Side-chain variants of a minibinder against cysteine synthase

A lysine that normally holds the pyridoxal phosphate cofactor distinguished the site on cysteine synthase targeted by this 66-residue helical minibinder. All structures and binding outcomes were computed, and none was measured.

Target sequence: MLYGNSIDLIGNTPMFKLNNMQEENMADVYIKLEKFNPGGSIKDRAALGMIEEAEKMGKIKPGDIIVEPTSGNTGIGLAMVGRLKGYKVIIVMPDSMSIERRNMIKAYGAELVLTEGNKGMTGAIEKAEELARDKKGYFIPQQFSNRANSKKHYETTAVEILKDVEDLDAFVASVGTGGTIAGIGRRLKEFNKNIKVVAVEPHNSPVISGGKAAPHKIQGIGAGFIPDVYEKDVVDDVMTITDEESYEYARRFGAEEGILVGISSGANIAAAIKIAKKLGKGKKVVTVAPDGGEKYISTGLYDK

Starting binder sequence: EPLYKRFMSEEEYEFLKRIFKSRLGMTDEEFAQYAEDYAEYAEERGYGRDEFKQLILDFFGFYFAR

The two are predicted to dock like this:
């Protein structure tokens, strides 16, 4: 397919049907591979959605400045989309970040503001708020305490899922801000109320299930509270997945299916397989792999 | 008396609360419960104030590093 604008490469990501890990007595498992977005993660959709919504609401115009405190994929998505749409983009991050990460942000034409590394992301967040506080033409996307993230998934990710696996019986996703499960879950329920929507949270911090917040190792999920964007009326069930299961299933997916995925993808795949075993042969389960595993190699995720 | 007050000053609490509200959309009550849960975790492990603060900073950075 021929594309004339890099923004149009966001979304329409491949759906992968579990193959070598598939067992005969379980439902088919489908994994939507968000690493294939041009910026390398599901956050490309979020970045586009936040900017589009802000444009629609008249909160920004070309030449305005987007400020985001991030050391990860959201920064990449905002730098890429913001530059292409004529915005100035300022990414705020701790000075402990690798030179490669800094150079990639700059390559998209974004400005870096570095903060003291020993203050972590809270320092970066504070600085971003200072830069934008009470200034016209500055916009902080806000990690998007409400609709833009979930709206983008409602409009795009869910539609793509239905195109590939219209007859799915269950959808499974881990909960970070809740945008993915809320947007997809709402759209799937509108299409077919019988589709089961299952939330995943860390076993060690099972706040949605009524437990207590605590540290865990599944990056990007388990915020330690129930986010406003999370829609309990859309969610039929909540599962917990351990750190160990998340690591195991990311590793197995890499080794057995040839696709390196991140830690939260491992949690999603573990949960999807558990549900597939419960539903049995002839049923279909869909989940999402939010990013690739390549950036996790140095974290020890793929150490033997 | 809430357990989290053993681990952070009122200034530190209000700073973190403001950040968590602005970035995650927490209410005052949700943040208080979050702080209490982490204080309980820290108490059970014998953490002092510095370990507790690092615990919260590491989690927050970890959560937003993606």

Binder helix 2 lay against target I125, E126 and E129, helix 3 followed the target loop from K212 to P215, and helix 4 reached the glycine-rich loops around target G176 and G220. Each variant was made from and compared with the reference, the best design up to that point.

L16E+F60R ranked lower than the starting design and was dropped. Binder F60 had rested on target M121, T122 and I125, whereas L16 only grazed T122. The variant could not be placed reliably. A charge on this largely nonpolar patch was a plausible cause, although neither mutation was tested alone.

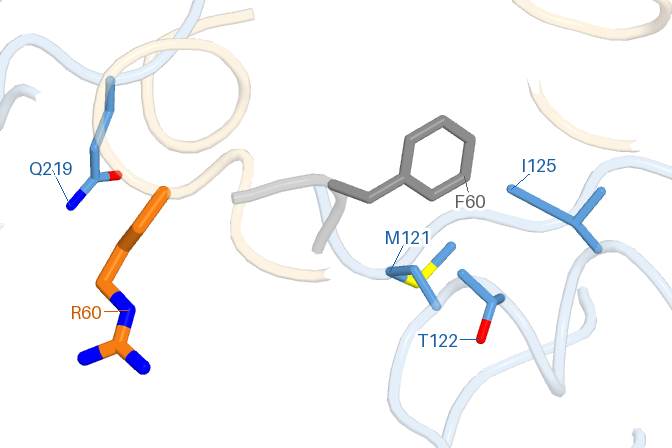
F60R, laid onto the earlier pose, is shown by target M121, T122 and I125, with the old side chain gray, the new one orange and target residues blue. Each close-up shows one of several predicted models, with close polar atoms joined by dashes; only those that persist from model to model count as bonds in the text.

F59H+F62N improved predicted binding and became the reference. Binder H59 hydrogen-bonded to the backbone of target A223, where phenylalanine had simply packed. Binder F62 had covered target K217 to Q219; N62 kept the Q219 contact, bonded to the H216 backbone and made a main-chain hydrogen bond with G220. This loop's accessible backbone appeared to suit polar partners.

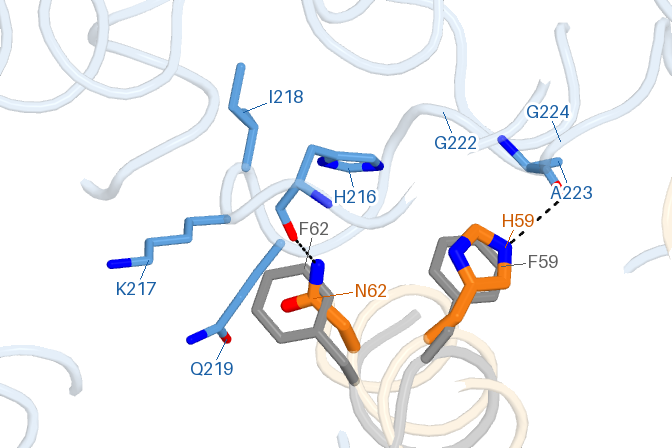
F59H and F62N are shown with target H216 to Q219 and A223.

L24M+D37L was far less likely to bind, by the model, and was discarded. Binder L24 had touched target F144 and F225, while D37 lay against K212 and hydrogen-bonded to the A213 backbone. No dependable pose emerged, but a leucine side chain could not have preserved that bond.

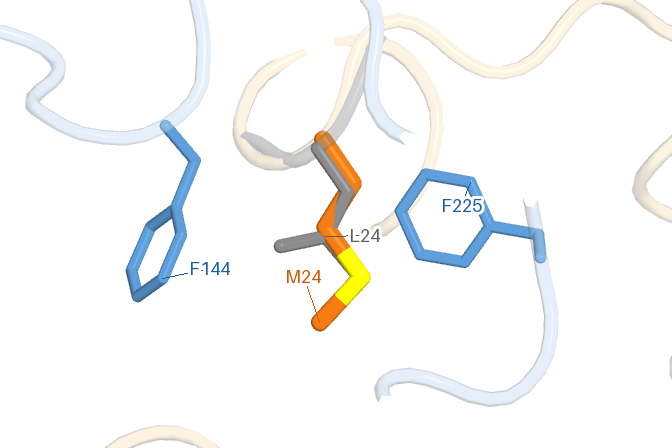
L24M is shown with target F144 and F225.

With H59Y+A65Q, predicted binding was reduced, and the reference stood. Binder Y59 exchanged the bond to the target A223 backbone for bonds to H216 and G222, and added packing against P215. Binder Q65, like the alanine, only skimmed the target near S71. Nearby binder residues also gained hydrogen bonds, so the contacts did not explain the decline.

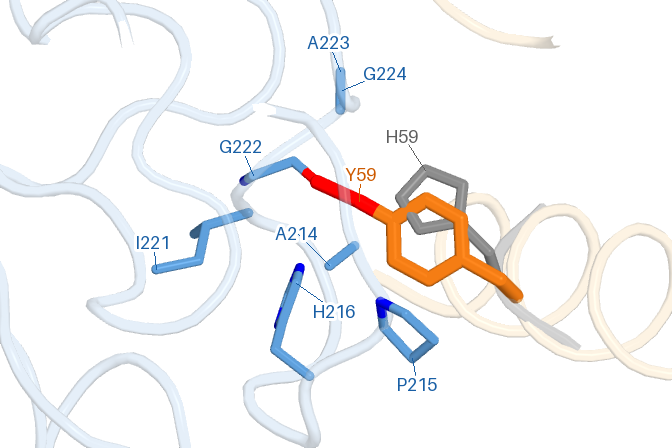
H59Y is shown with target P215, H216, G222 and A223.

S22L+E30F ranked about level with the reference and was not kept. Binder L22 and F30 turned glancing contacts into packing on target E129 and F225, respectively, but binder R18 lost its salt bridge to E129. These changes may have offset one another.

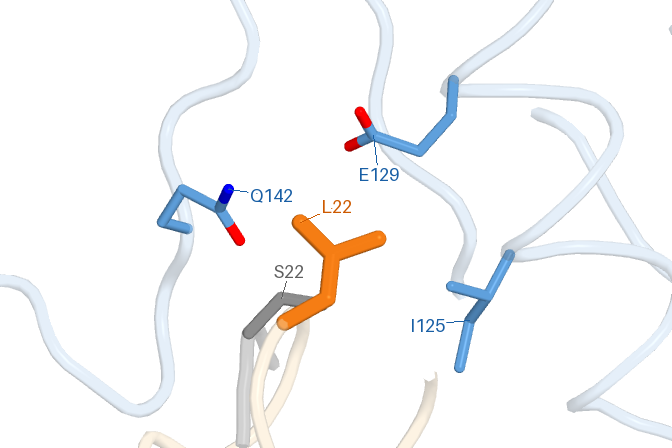
S22L is shown with target I125, E129 and Q142.

F64M ranked higher and was carried forward. In binder helix 4, phenylalanine had contacted target M121, I125 and F144; methionine retained M121 and F144, and binder I19 gained contact with target T122. The flexible side chain probably fitted this hydrophobic recess more easily than a rigid ring.

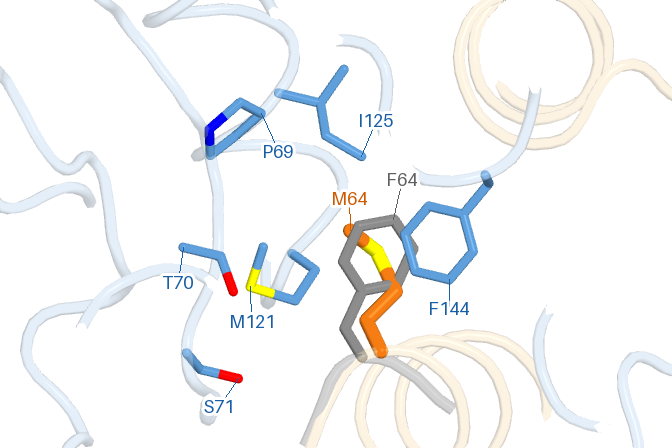
F64M is shown with target M121, I125 and F144.

L24F+Y41M sharply reduced predicted binding and was set aside. Binder F24 still met target F144 and F225, and M41 still met A214 and P215. Elsewhere, binder I19 and L57 lost their packing against target T122, as did E40 against K212. The altered shapes may have shifted the binder's seating.

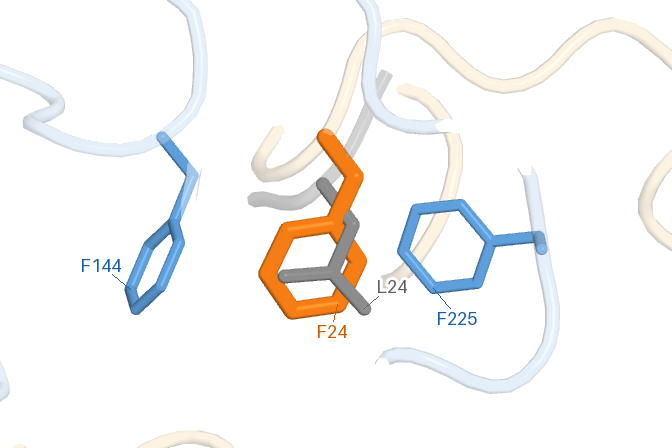
L24F is shown with target F144 and F225.

F60L+R66Q ranked far higher and became the reference. The binder's terminal R66 had placed a positive charge near target K43, the site's lysine. Neutral Q66 instead hydrogen-bonded to K43 and to the T177 and G220 backbones, while packing against F144 and G176. Binder L60 kept target M121 and T122 but no longer reached I125. Replacing repulsion with hydrogen bonds offered a likely explanation, though the two contributions were not separated.

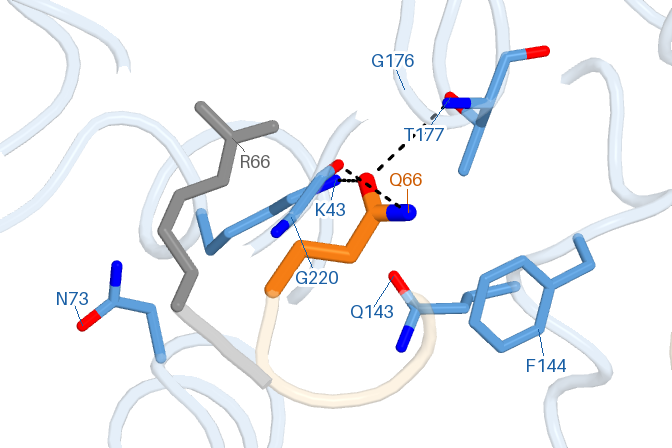
R66Q is shown with target K43, F144, T177 and G220.

R23F left predicted binding essentially unchanged, and arginine was retained. In binder helix 2, R23 had formed a salt bridge with target E68 and a hydrogen bond with Q142. Phenylalanine gave up both, kept P69 and I125, and packed against Q142 and F144, apparently an even trade.

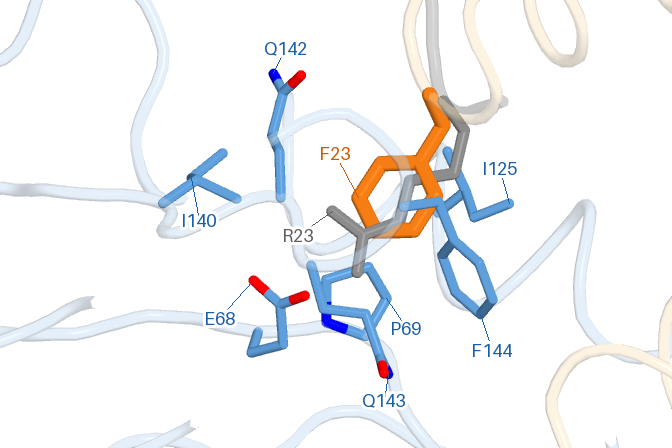
R23F is shown with target E68, P69, Q142 and F144.

The model rated E30R+L57H less likely to bind, and neither mutation was kept. Binder R30 lost the glutamate's contact with target F225 and only brushed I226. Binder H57 stayed against target K119 but lacked the leucine's contact with T122. Poorer packing at either position could have been responsible.

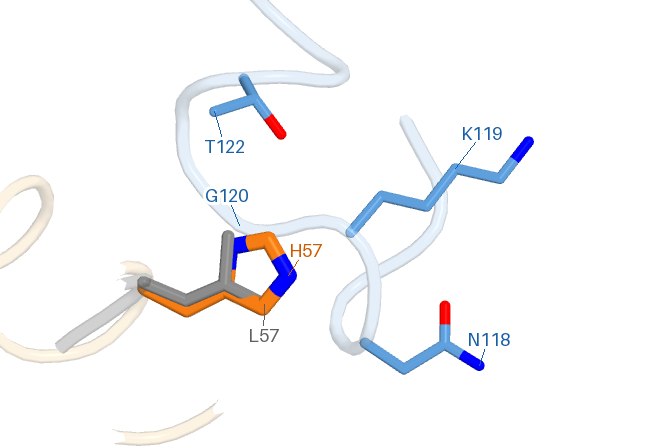
L57H is shown with target K119 and T122.

M26V+L60V ranked lower, leaving the reference in place. Binder V26, in a loop, still touched target F225, and V60 still touched M121 and T122. However, binder L57 lost target T122, and H59 lost a bond it had by then formed with the G222 backbone. The shorter, branched valines may have filled their sites less well.

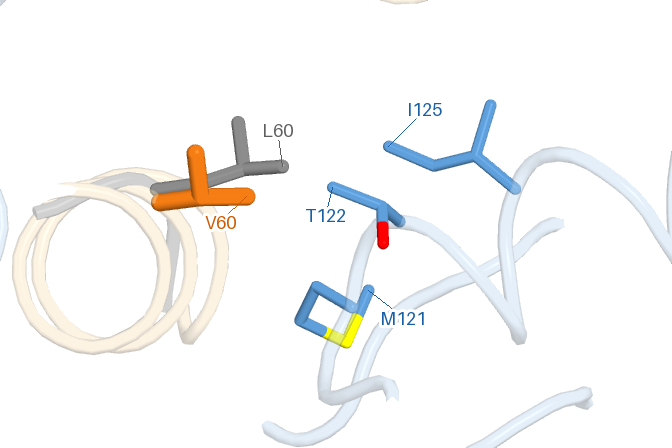
L60V is shown with target M121, T122 and I125.

For F15Y+L24K, predicted binding was greatly reduced, and the pair was rejected. Binder Y15 kept its packing and added a hydrogen bond to target E126. Binder K24 held F225 but lost F144, and neighbouring R23 lost target E68 and P69. A charge beside the two aromatic rings was the more plausible liability.

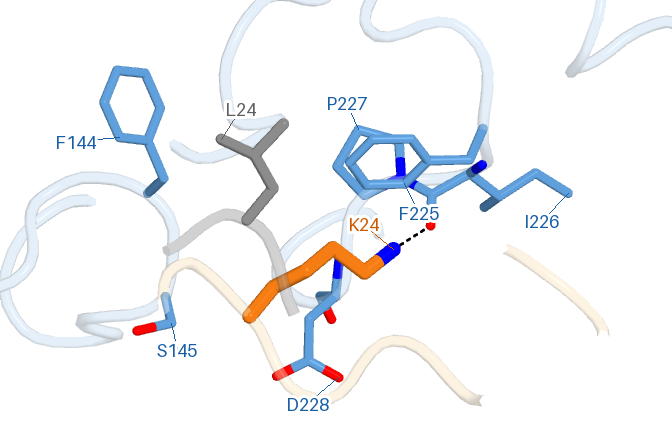
L24K is shown with target F144 and F225.

E30Q+Y63F was about as likely to bind as the reference, by the model, and was not adopted. Binder Q30 remained on target F225 and added a bond to the I226 backbone. Binder F63 lost the tyrosine's bond to target G176 but stayed packed among F144, G176 and I221 to A223. The hydroxyl seemed dispensable, unless Q30 compensated for it.

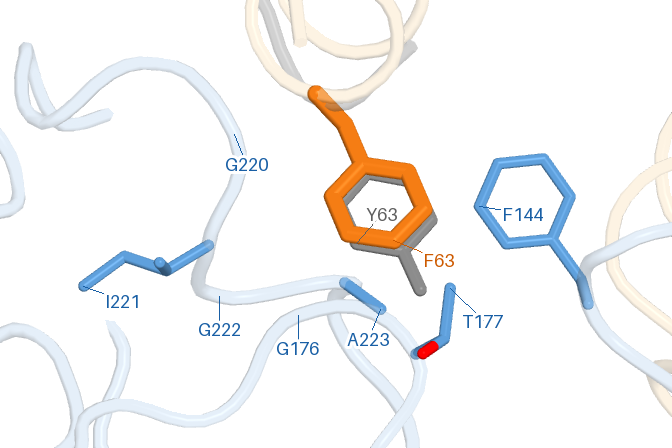
Y63F is shown with target F144, G176 and G220 to A223.

L60Y ranked far lower, so leucine stayed. Tyrosine reached target I125 as well as M121 and T122, as the original phenylalanine had, but binder H59 lost its bond to A223 and Y34 lost contact with A213. The added bulk or the hydroxyl may have disturbed the fit across the site.

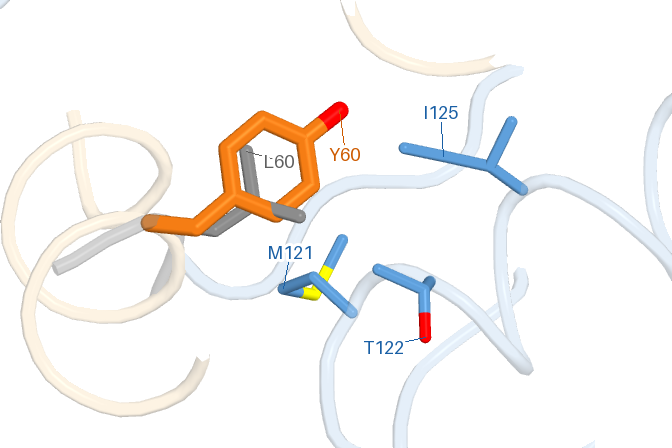
L60Y is shown with target M121, T122 and I125.

L16H made no appreciable difference to predicted binding and was not retained. Both side chains at this helix 2 position scarcely reached target T122, consistent with a peripheral role.

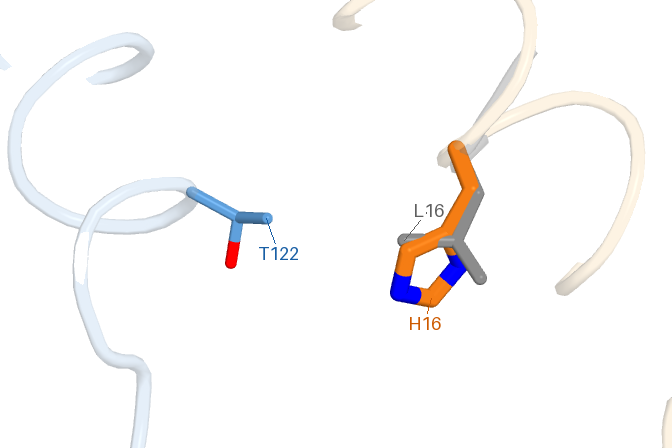
L16H is shown with target T122.

The best design carried F59H+F60L+F62N+F64M+R66Q. It ranked far higher than the start, and its interface was predicted with confidence.

Final binder sequence: EPLYKRFMSEEEYEFLKRIFKSRLGMTDEEFAQYAEDYAEYAEERGYGRDEFKQLILDHLGNYMAQ

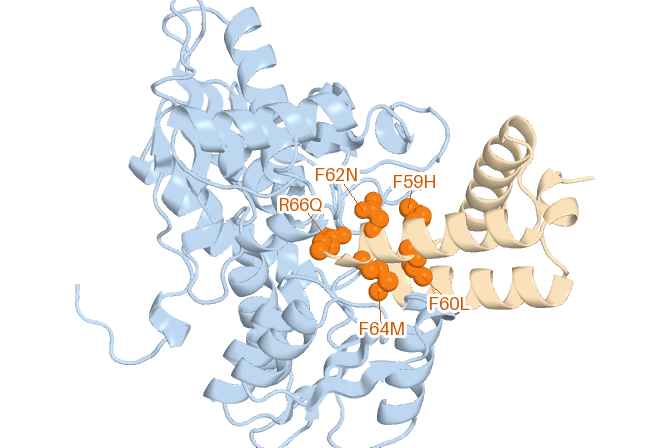
The final complex is shown with the target pale blue, the binder pale orange and side chains that differ from the start as orange spheres.

Overall, the predictions favored a binder whose helix 4 and terminus paired polar side chains with the target's loops: H59 and N62 along the backbone from H216 to A223, and neutral Q66 beside K43. Hydrophobic contact came from flexible M64 between target M121, I125 and F144, medium-sized L60 on M121 and T122, and an aromatic ring at binder position 63. Of the retained mutations, only F64M was tested alone.

Elsewhere, the favored designs kept binder L24 against target F144 and F225, and D37 and Y41 along the K212 to P215 loop, although this evidence came from paired mutations. Binder positions 16, 22, 23 and 30 tolerated some substitutions. The predictions argued against tyrosine at position 60 and, less directly, against replacing L24, placing charge on the hydrophobic patches or leaving a positive side chain next to target K43.